The target was a bacterial transcriptional regulator of the Rrf2 family.

Target sequence: MQITRQADYAVRAVLYLARLGPNQRAATSHVAHEQRIPPSFLAKIISQLSIAGLLHTSRGARGGVSLAREAKEITLLDVVEAIDGPILLNECVGEKGMCAFADECPLKPIWCEAQETLVRRLKDTKFDQLVNGHSS

Starting minibinder sequence: SIEAMREFARDLSLDELREDREDHLRMIEQMRAQLAAAGGGASDRDEELFEELIEDYEFLDRKIAAMEAQ

Backbone model:
Amino acid sequence: MQITRQADYAVRAVLYLARLGPNQRAATSHVAHEQRIPPSFLAKIISQLSIAGLLHTSRGARGGVSLAREAKEITLLDVVEAIDGPILLNECVGEKGMCAFADECPLKPIWCEAQETLVRRLKDTKFDQLVNGHSS
Amino acid sequence: SIEAMREFARDLSLDELREDREDHLRMIEQMRAQLAAAGGGASDRDEELFEELIEDYEFLDRKIAAMEAQ
Repeated sequence: MQITRQADYAVRAVLYLARLGPNQRAATSHVAHEQRIPPSFLAKIISQLSIAGLLHTSRGARGGVSLAREAKEITLLDVVEAIDGPILLNECVGEKGMCAFADECPLKPIWCEAQETLVRRLKDTKFDQLVNGHSS
Repeated sequence: SIEAMREFARDLSLDELREDREDHLRMIEQMRAQLAAAGGGASDRDEELFEELIEDYEFLDRKIAAMEAQ
């Protein structure tokens, strides 16, 4: 499994906004410039993160983008899943279950445990920790 | 905007531009599939984002072609 380019850009954008401090806004063009994100990618990413309740956007002369929650309340998992959807290591771990051997597969419990470990690590990583360089 | 895309691409190498063009094409194909699955139910905002991706892709394609002709 590889984090998409879009999810990588989303993490950069959120981290940049978290570093600005609470209640700070940045123009979308400024974020794109500072984080070296293609403008149309950033526009798409901001839309997705806003729908997920992670960013606020506003129009006009004082327009821009800001965090919708405190950095300590936004996890790395929140951002990645808002962009890429649920993290799945294998098709047979997903809700849809594509494996012909479904419930009797000896590999499925192993993939499930690995996925749970990955998801927990991302869920335990908050953006305030990344701003300050702290590790949990 | 075209000005933001010009600034973004200003100092990129030919290889970096080709990589970004490929990334834009992948996003365009992903969004095309999403819009098709929505039928006529896609929002105006989604269509605007798709058009912005197309414009940025076309900008990159033109810039690459110009650099390849040098």

Nothing was measured at the bench; the structures and all effects on binding were a model's predictions.

The first mutant changed D to L at position 23, in the binder's second helix, and its predicted affinity was lower than that of the starting design. D23 had formed a salt bridge with target R5 and rested against both R5 and F41. Leucine cannot pair with a charge, and it presumably offered too little in exchange, although the model could not place this mutant reliably. The starting design remained the incumbent.

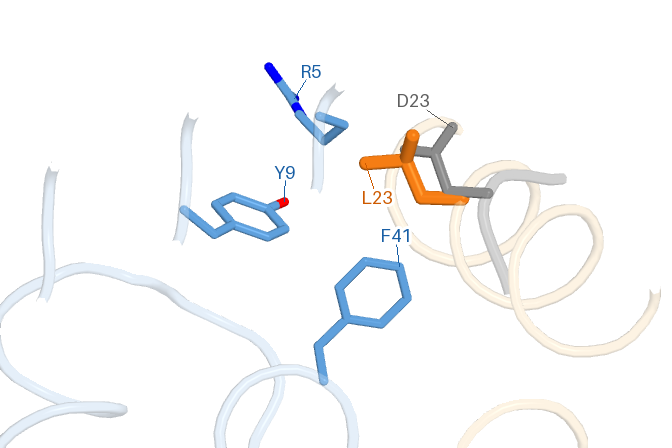
D to L at binder position 23, with the old side chain in gray, the new one in orange, and target R5, Y9 and F41 in blue. Here and below, any dashes link polar atoms that lie close in one sampled model; the discussion ignores those that don't recur across predictions.

M to W at position 5, together with R to S at position 45, made the design far less likely to bind, by the model. M5, in the first helix, had lain against target P39, while R45, in the third, had only grazed target A43. The indole may have been too bulky beside the proline, but with no dependable pose and two substitutions, the cause stayed open.

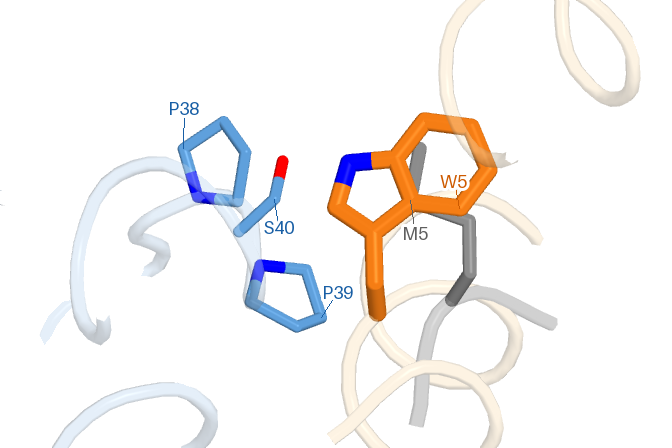
M to W at binder position 5, overlaid on the incumbent's pose, with target P38, P39 and S40.

The next mutant combined H to Y at position 24 with L to F at position 49, and predicted affinity fell. H24 had reached from the second helix to target P38 and F41, and L49 from the third to target A43 and K44. Both replacements were larger, so crowding was plausible, but no trustworthy complex emerged to show it.

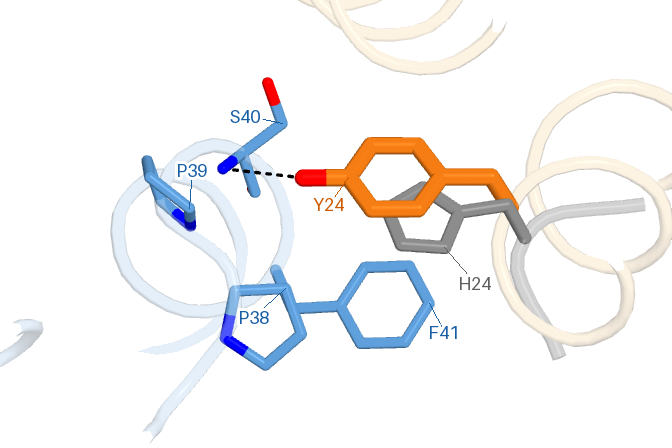
H to Y at binder position 24, beside target P38, P39, S40 and F41.

With M to G at position 27, predicted affinity was far lower. This second-helix methionine had touched target Q6, F41 and K44. Glycine has no side chain to fill that space and also tends to loosen a helix. Either effect could have accounted for the loss, and the mutant's position on the target was left uncertain.

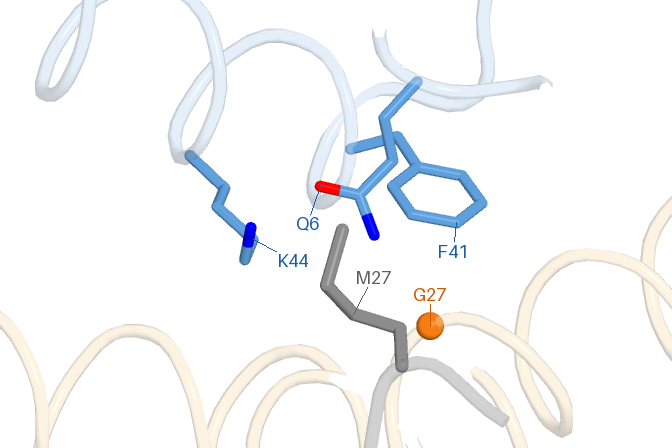
M to G at binder position 27, with target Q6, F41 and K44.

Changing R to D at position 45 left the design much less likely to bind, by the model. R45 had merely brushed target A43, and the mutant had no convincing pose, so the contacts did not explain so large a drop. The charge reversal may have disturbed the binder itself, which was already acidic in this stretch.

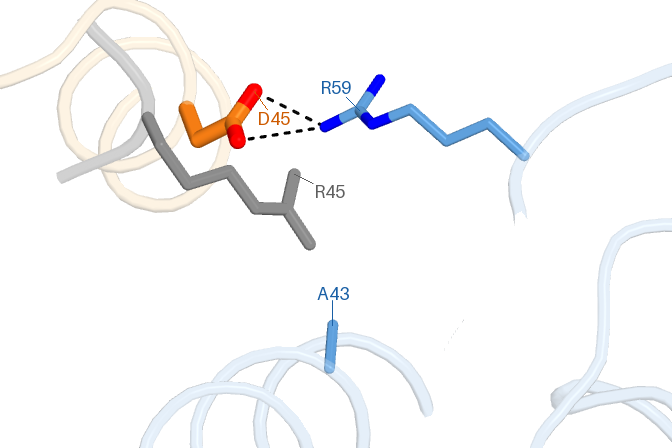
R to D at binder position 45, with target A43 and R59.

H to W at position 24 and L to D at position 49 together lowered predicted affinity. One put a much larger ring where histidine had met target P38 and F41; the other put a carboxylate where leucine had covered target A43 and K44. An acid might have paired with that lysine, but the model gave no firm arrangement in which to check.

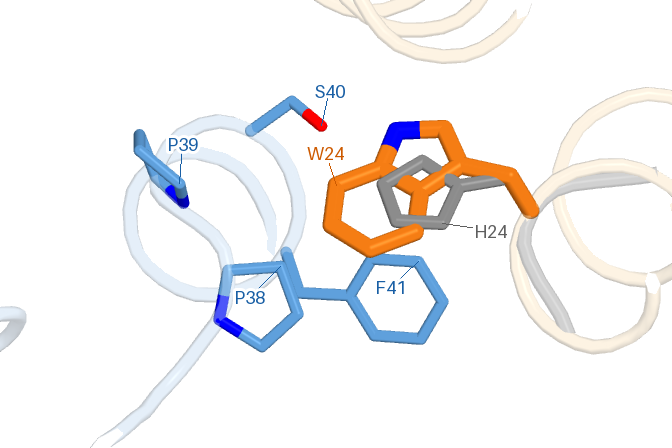
H to W at binder position 24, superimposed on the incumbent's pose, with target P38, P39, S40 and F41.

For the mutant carrying E to Y at position 7 and D to E at position 56, predicted affinity dropped sharply. E7, in the first helix, had hydrogen-bonded to target H33. D56, in the third, had bonded to both the backbone and the side chain of target S40. Such paired bonds depend on reach, so an extra methylene could have spoiled them, but the docking was unreliable and neither substitution was isolated.

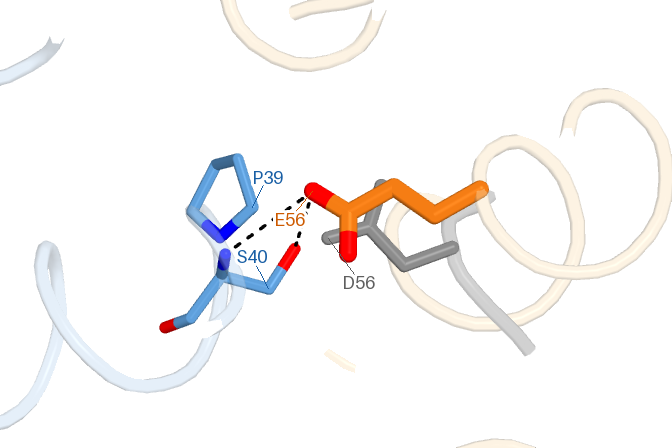
D to E at binder position 56, next to target P39 and S40.

Pairing H to T at position 24 with D to F at position 56 gave a design less likely to bind, by the model. It gave up both the ring that had lain against target P38 and F41 and the carboxylate that had held target S40. Where the new side chains sat could not be established.

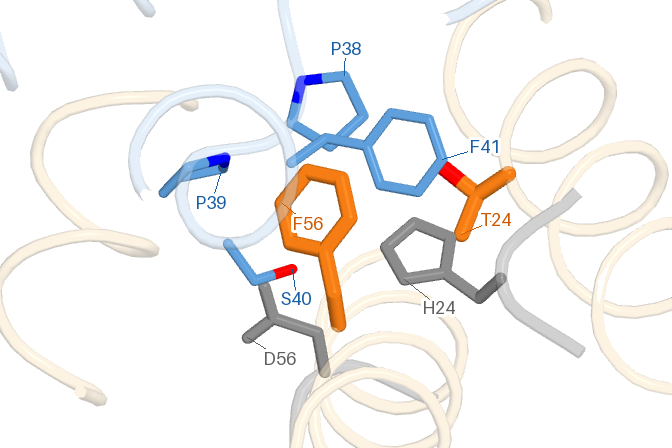
H to T at binder position 24 and D to F at position 56, with target P38, P39, S40 and F41.

H to T at position 24 was then made alone, and predicted affinity was far lower than the incumbent's. There was again no credible pose, but a short, branched threonine probably could not span target P38 and F41 as histidine had. Curiously, the loss had been smaller with F56 alongside it, which argued against blaming the missing aspartate for the preceding result.

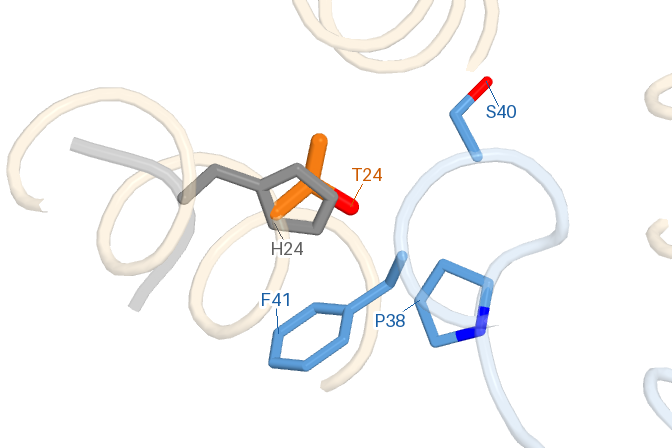
H to T at binder position 24, with target P38, S40 and F41.

E to R at position 52 came with D to P at position 56, and the model judged this mutant far less likely to bind. E52 had made only glancing contact with target S40 and A43. Proline removed the group that had bonded to S40 and may well have distorted the third helix, making it the likelier culprit, though no reliable structure supported that.

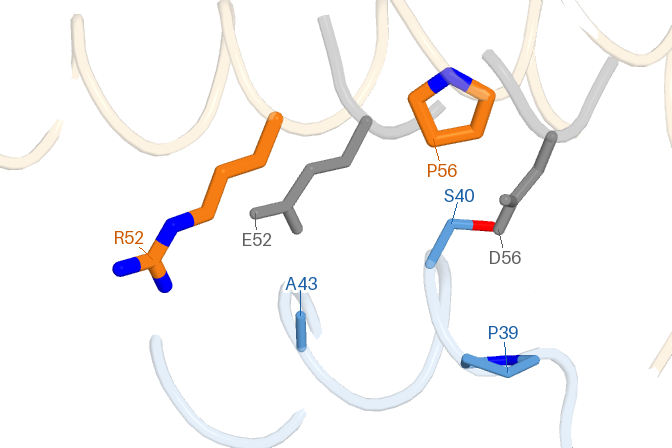
E to R at binder position 52 and D to P at position 56, with target P39, S40 and A43.

E to Y at position 7 came with D to Y at position 20, and predicted affinity was higher. Y7 still lay against target H33, though without the glutamate's hydrogen bond. In the second helix, D20 had scarcely reached target Y9, whereas Y20 leaned on target P38 and hydrogen-bonded to the backbone of R36. Elsewhere, binder E19 lost its salt bridge to target R5, and binder L53 lost contact with target S40.

Aromatic rings sit well against proline, and tyrosine adds a hydroxyl that can reach exposed backbone. Y20 was therefore an attractive explanation, but the gain belonged to the pair. Both tyrosines were carried forward in the new incumbent.

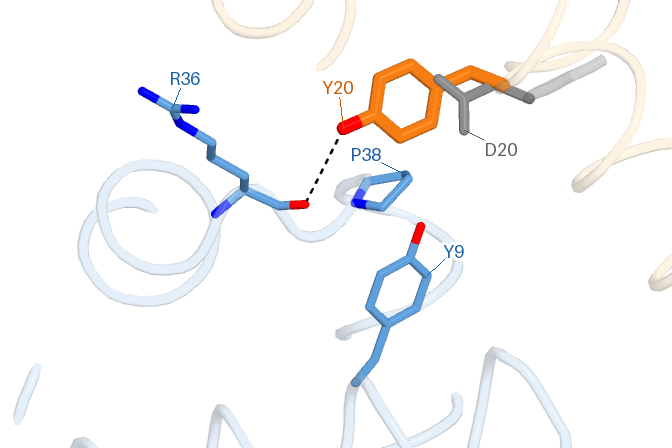
D to Y at binder position 20, with target Y9, R36 and P38.

On that background, L to I at position 49 and E to N at position 52 left predicted affinity essentially unchanged. I49 kept the contact with target K44 but not A43, and N52 made a backbone hydrogen bond with target S40. Binder L53 regained its packing against S40 as binder D56 lost its own. These trades apparently cancelled, and neither substitution was kept.

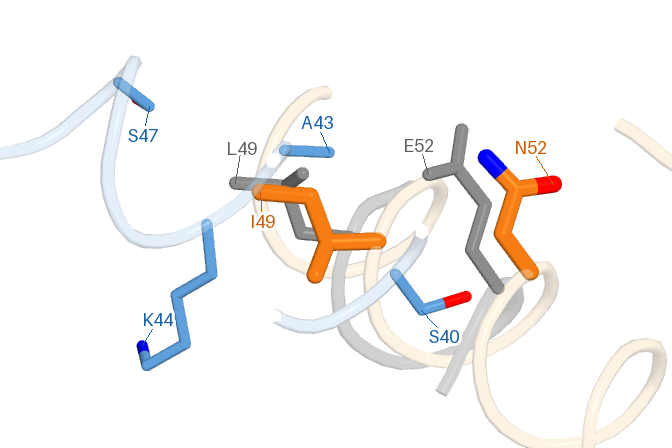
L to I at binder position 49 and E to N at position 52, with target S40, A43, K44 and S47.

A mutant with R to K at position 10 and M to H at position 27 was much less likely to bind, by the model. R10, in the first helix, had only skimmed target H33, while M27 had been nestled among target Q6, F41 and K44. No clear pose resulted. Given the glycine result, losing the long, flexible methionine was the more plausible cause, though the lysine could not be excluded.

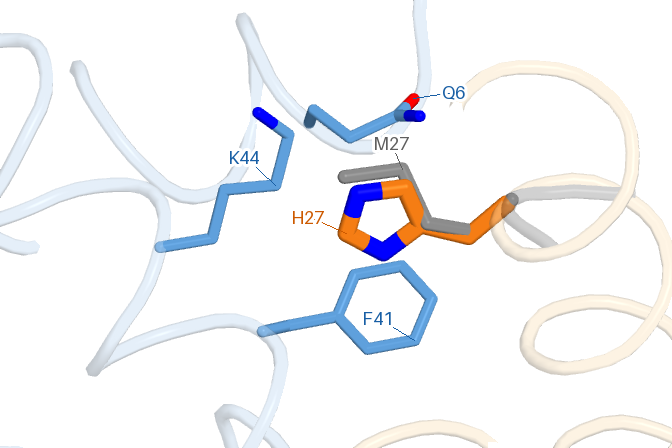
M to H at binder position 27, overlaid on the incumbent's pose, with target Q6, F41 and K44.

After M to Q at position 31, the design was about as likely to bind as before, by the model. This second-helix position exchanged packing against target K44 for a hydrogen bond to it. Binder Q34 also bonded to that lysine, and binder L53 touched target S40 again. Lysine offers both an aliphatic stem and a charged tip, which may be why either partner served. The incumbent kept its methionine.

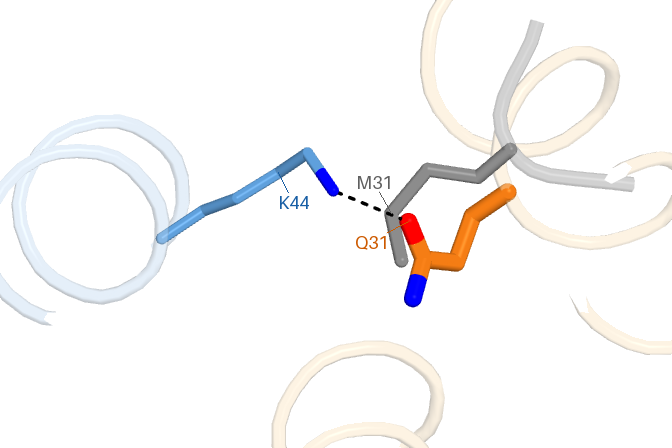
M to Q at binder position 31, beside target K44.

F to W at position 8, in the first helix, raised predicted affinity. F8 had lain along target R36, I37, P38 and P39. Tryptophan retained those contacts, extended to target A32, and hydrogen-bonded to the backbone of A32 and I37, while binder L53 recovered its contact with target S40. The indole probably suited this site because it offered a broader face and an NH donor that phenylalanine lacks. This single substitution earned the credit, and W8 joined the incumbent.

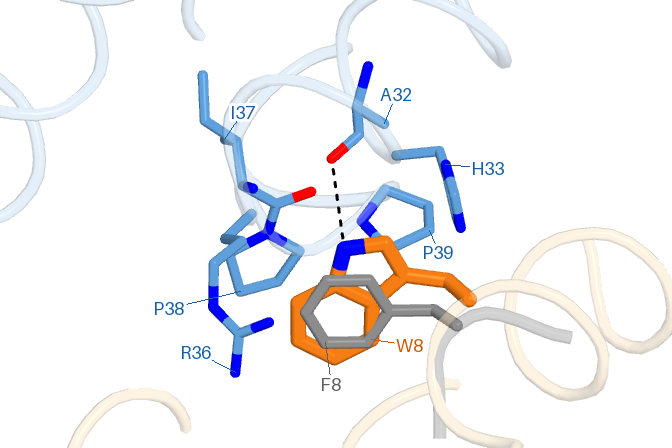
F to W at binder position 8, with target A32, H33, R36, I37, P38 and P39.

When L to F at position 49 was combined with L to A at position 53, predicted affinity went down. F49 kept target A43 and K44 and added S47. A53, however, hardly reached target S40 and no longer met F41, both of which the leucine had touched from the third helix. Binder Y7 also parted from target H33, and binder M27 from target K44. New hydrogen bonds, from binder D23 to target Y9 and binder H24 to target S40, apparently did not make up for the lost packing, and the incumbent stood.

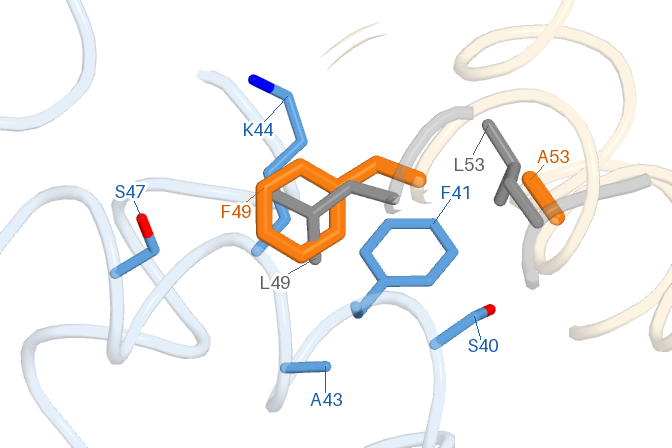
L to F at binder position 49 and L to A at position 53, with target S40, F41, A43, K44 and S47.

D to I at position 23, combined with L to F at position 49, made the design more likely to bind, by the model. I23 gave up the salt bridge to target R5 but stayed against that residue and also reached target F41. F49 lay on target S40 and K44, where leucine had met A43 and K44. Binder Y7 gained target S29, and binder R10 and D11 engaged target H33, the latter by a hydrogen bond. Meanwhile binder M27 and M31 drew away from target K44, and binder L53 from target S40.

Leucine at position 23 had lowered predicted affinity in the starting design, so hydrophobicity alone was a poor explanation. Isoleucine's shape, its pairing with F49 or the aromatics acquired in between could each have made the difference. Both substitutions were kept.

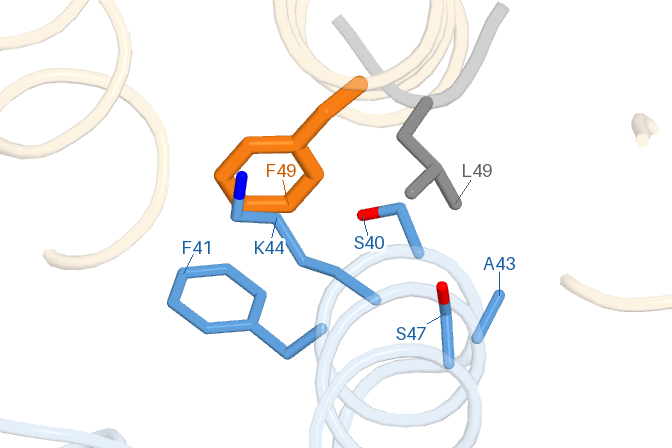
L to F at binder position 49, with target S40, F41, A43, K44 and S47.

That mutant, carrying Y7, W8, Y20, I23 and F49, was the best design of the run. Its predicted affinity was far higher than the starting design's, and its interface was modelled with confidence.

Final sequence: SIEAMRYWARDLSLDELREYREIHLRMIEQMRAQLAAAGGGASDRDEEFFEELIEDYEFLDRKIAAMEAQ

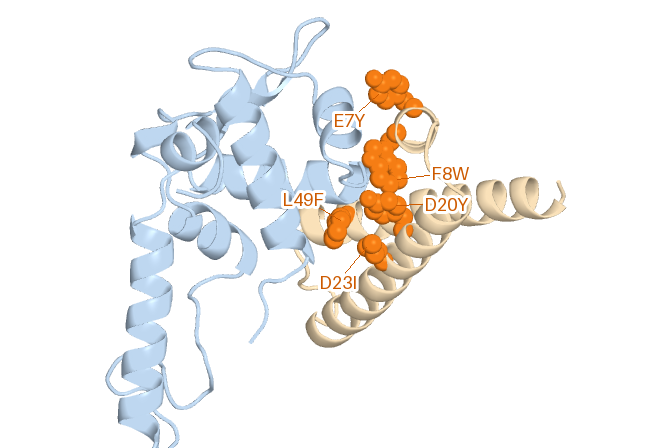
The whole final complex, with the target in pale blue, the binder in pale orange, and the side chains that differ from the start as orange spheres.

What the predictions favored on this target was aromatic side chains that could also hydrogen-bond, laid against its loop from R36 to P38. Binder W8 was the clearest case, and Y20, which arrived with Y7, followed the same pattern of ring packing plus a bond to the backbone. Around target F41, the preferred arrangement was a close fit of binder I23, H24, M27 and L53, with F49 nearby on target S40 and K44. F49 was part of a gain only alongside I23. Polar contacts completed the modelled interface: binder R10 and D11 with target H33, binder D56 with target S40, and salt bridges from binder E16 and D46 to target R36 and K44, respectively.

The predictions argued against shrinking binder H24 or M27 and against reversing the charge of R45. Larger rings at position 24, tryptophan at 5, alanine at 53 and every replacement tried for D56 also accompanied lower predicted affinity, though only in double mutants. Binder position 31 accepted either methionine or glutamine, and extra hydrogen bonds to target K44 brought no evident benefit. The model favored new hydrogen bonds most clearly when they came with added packing.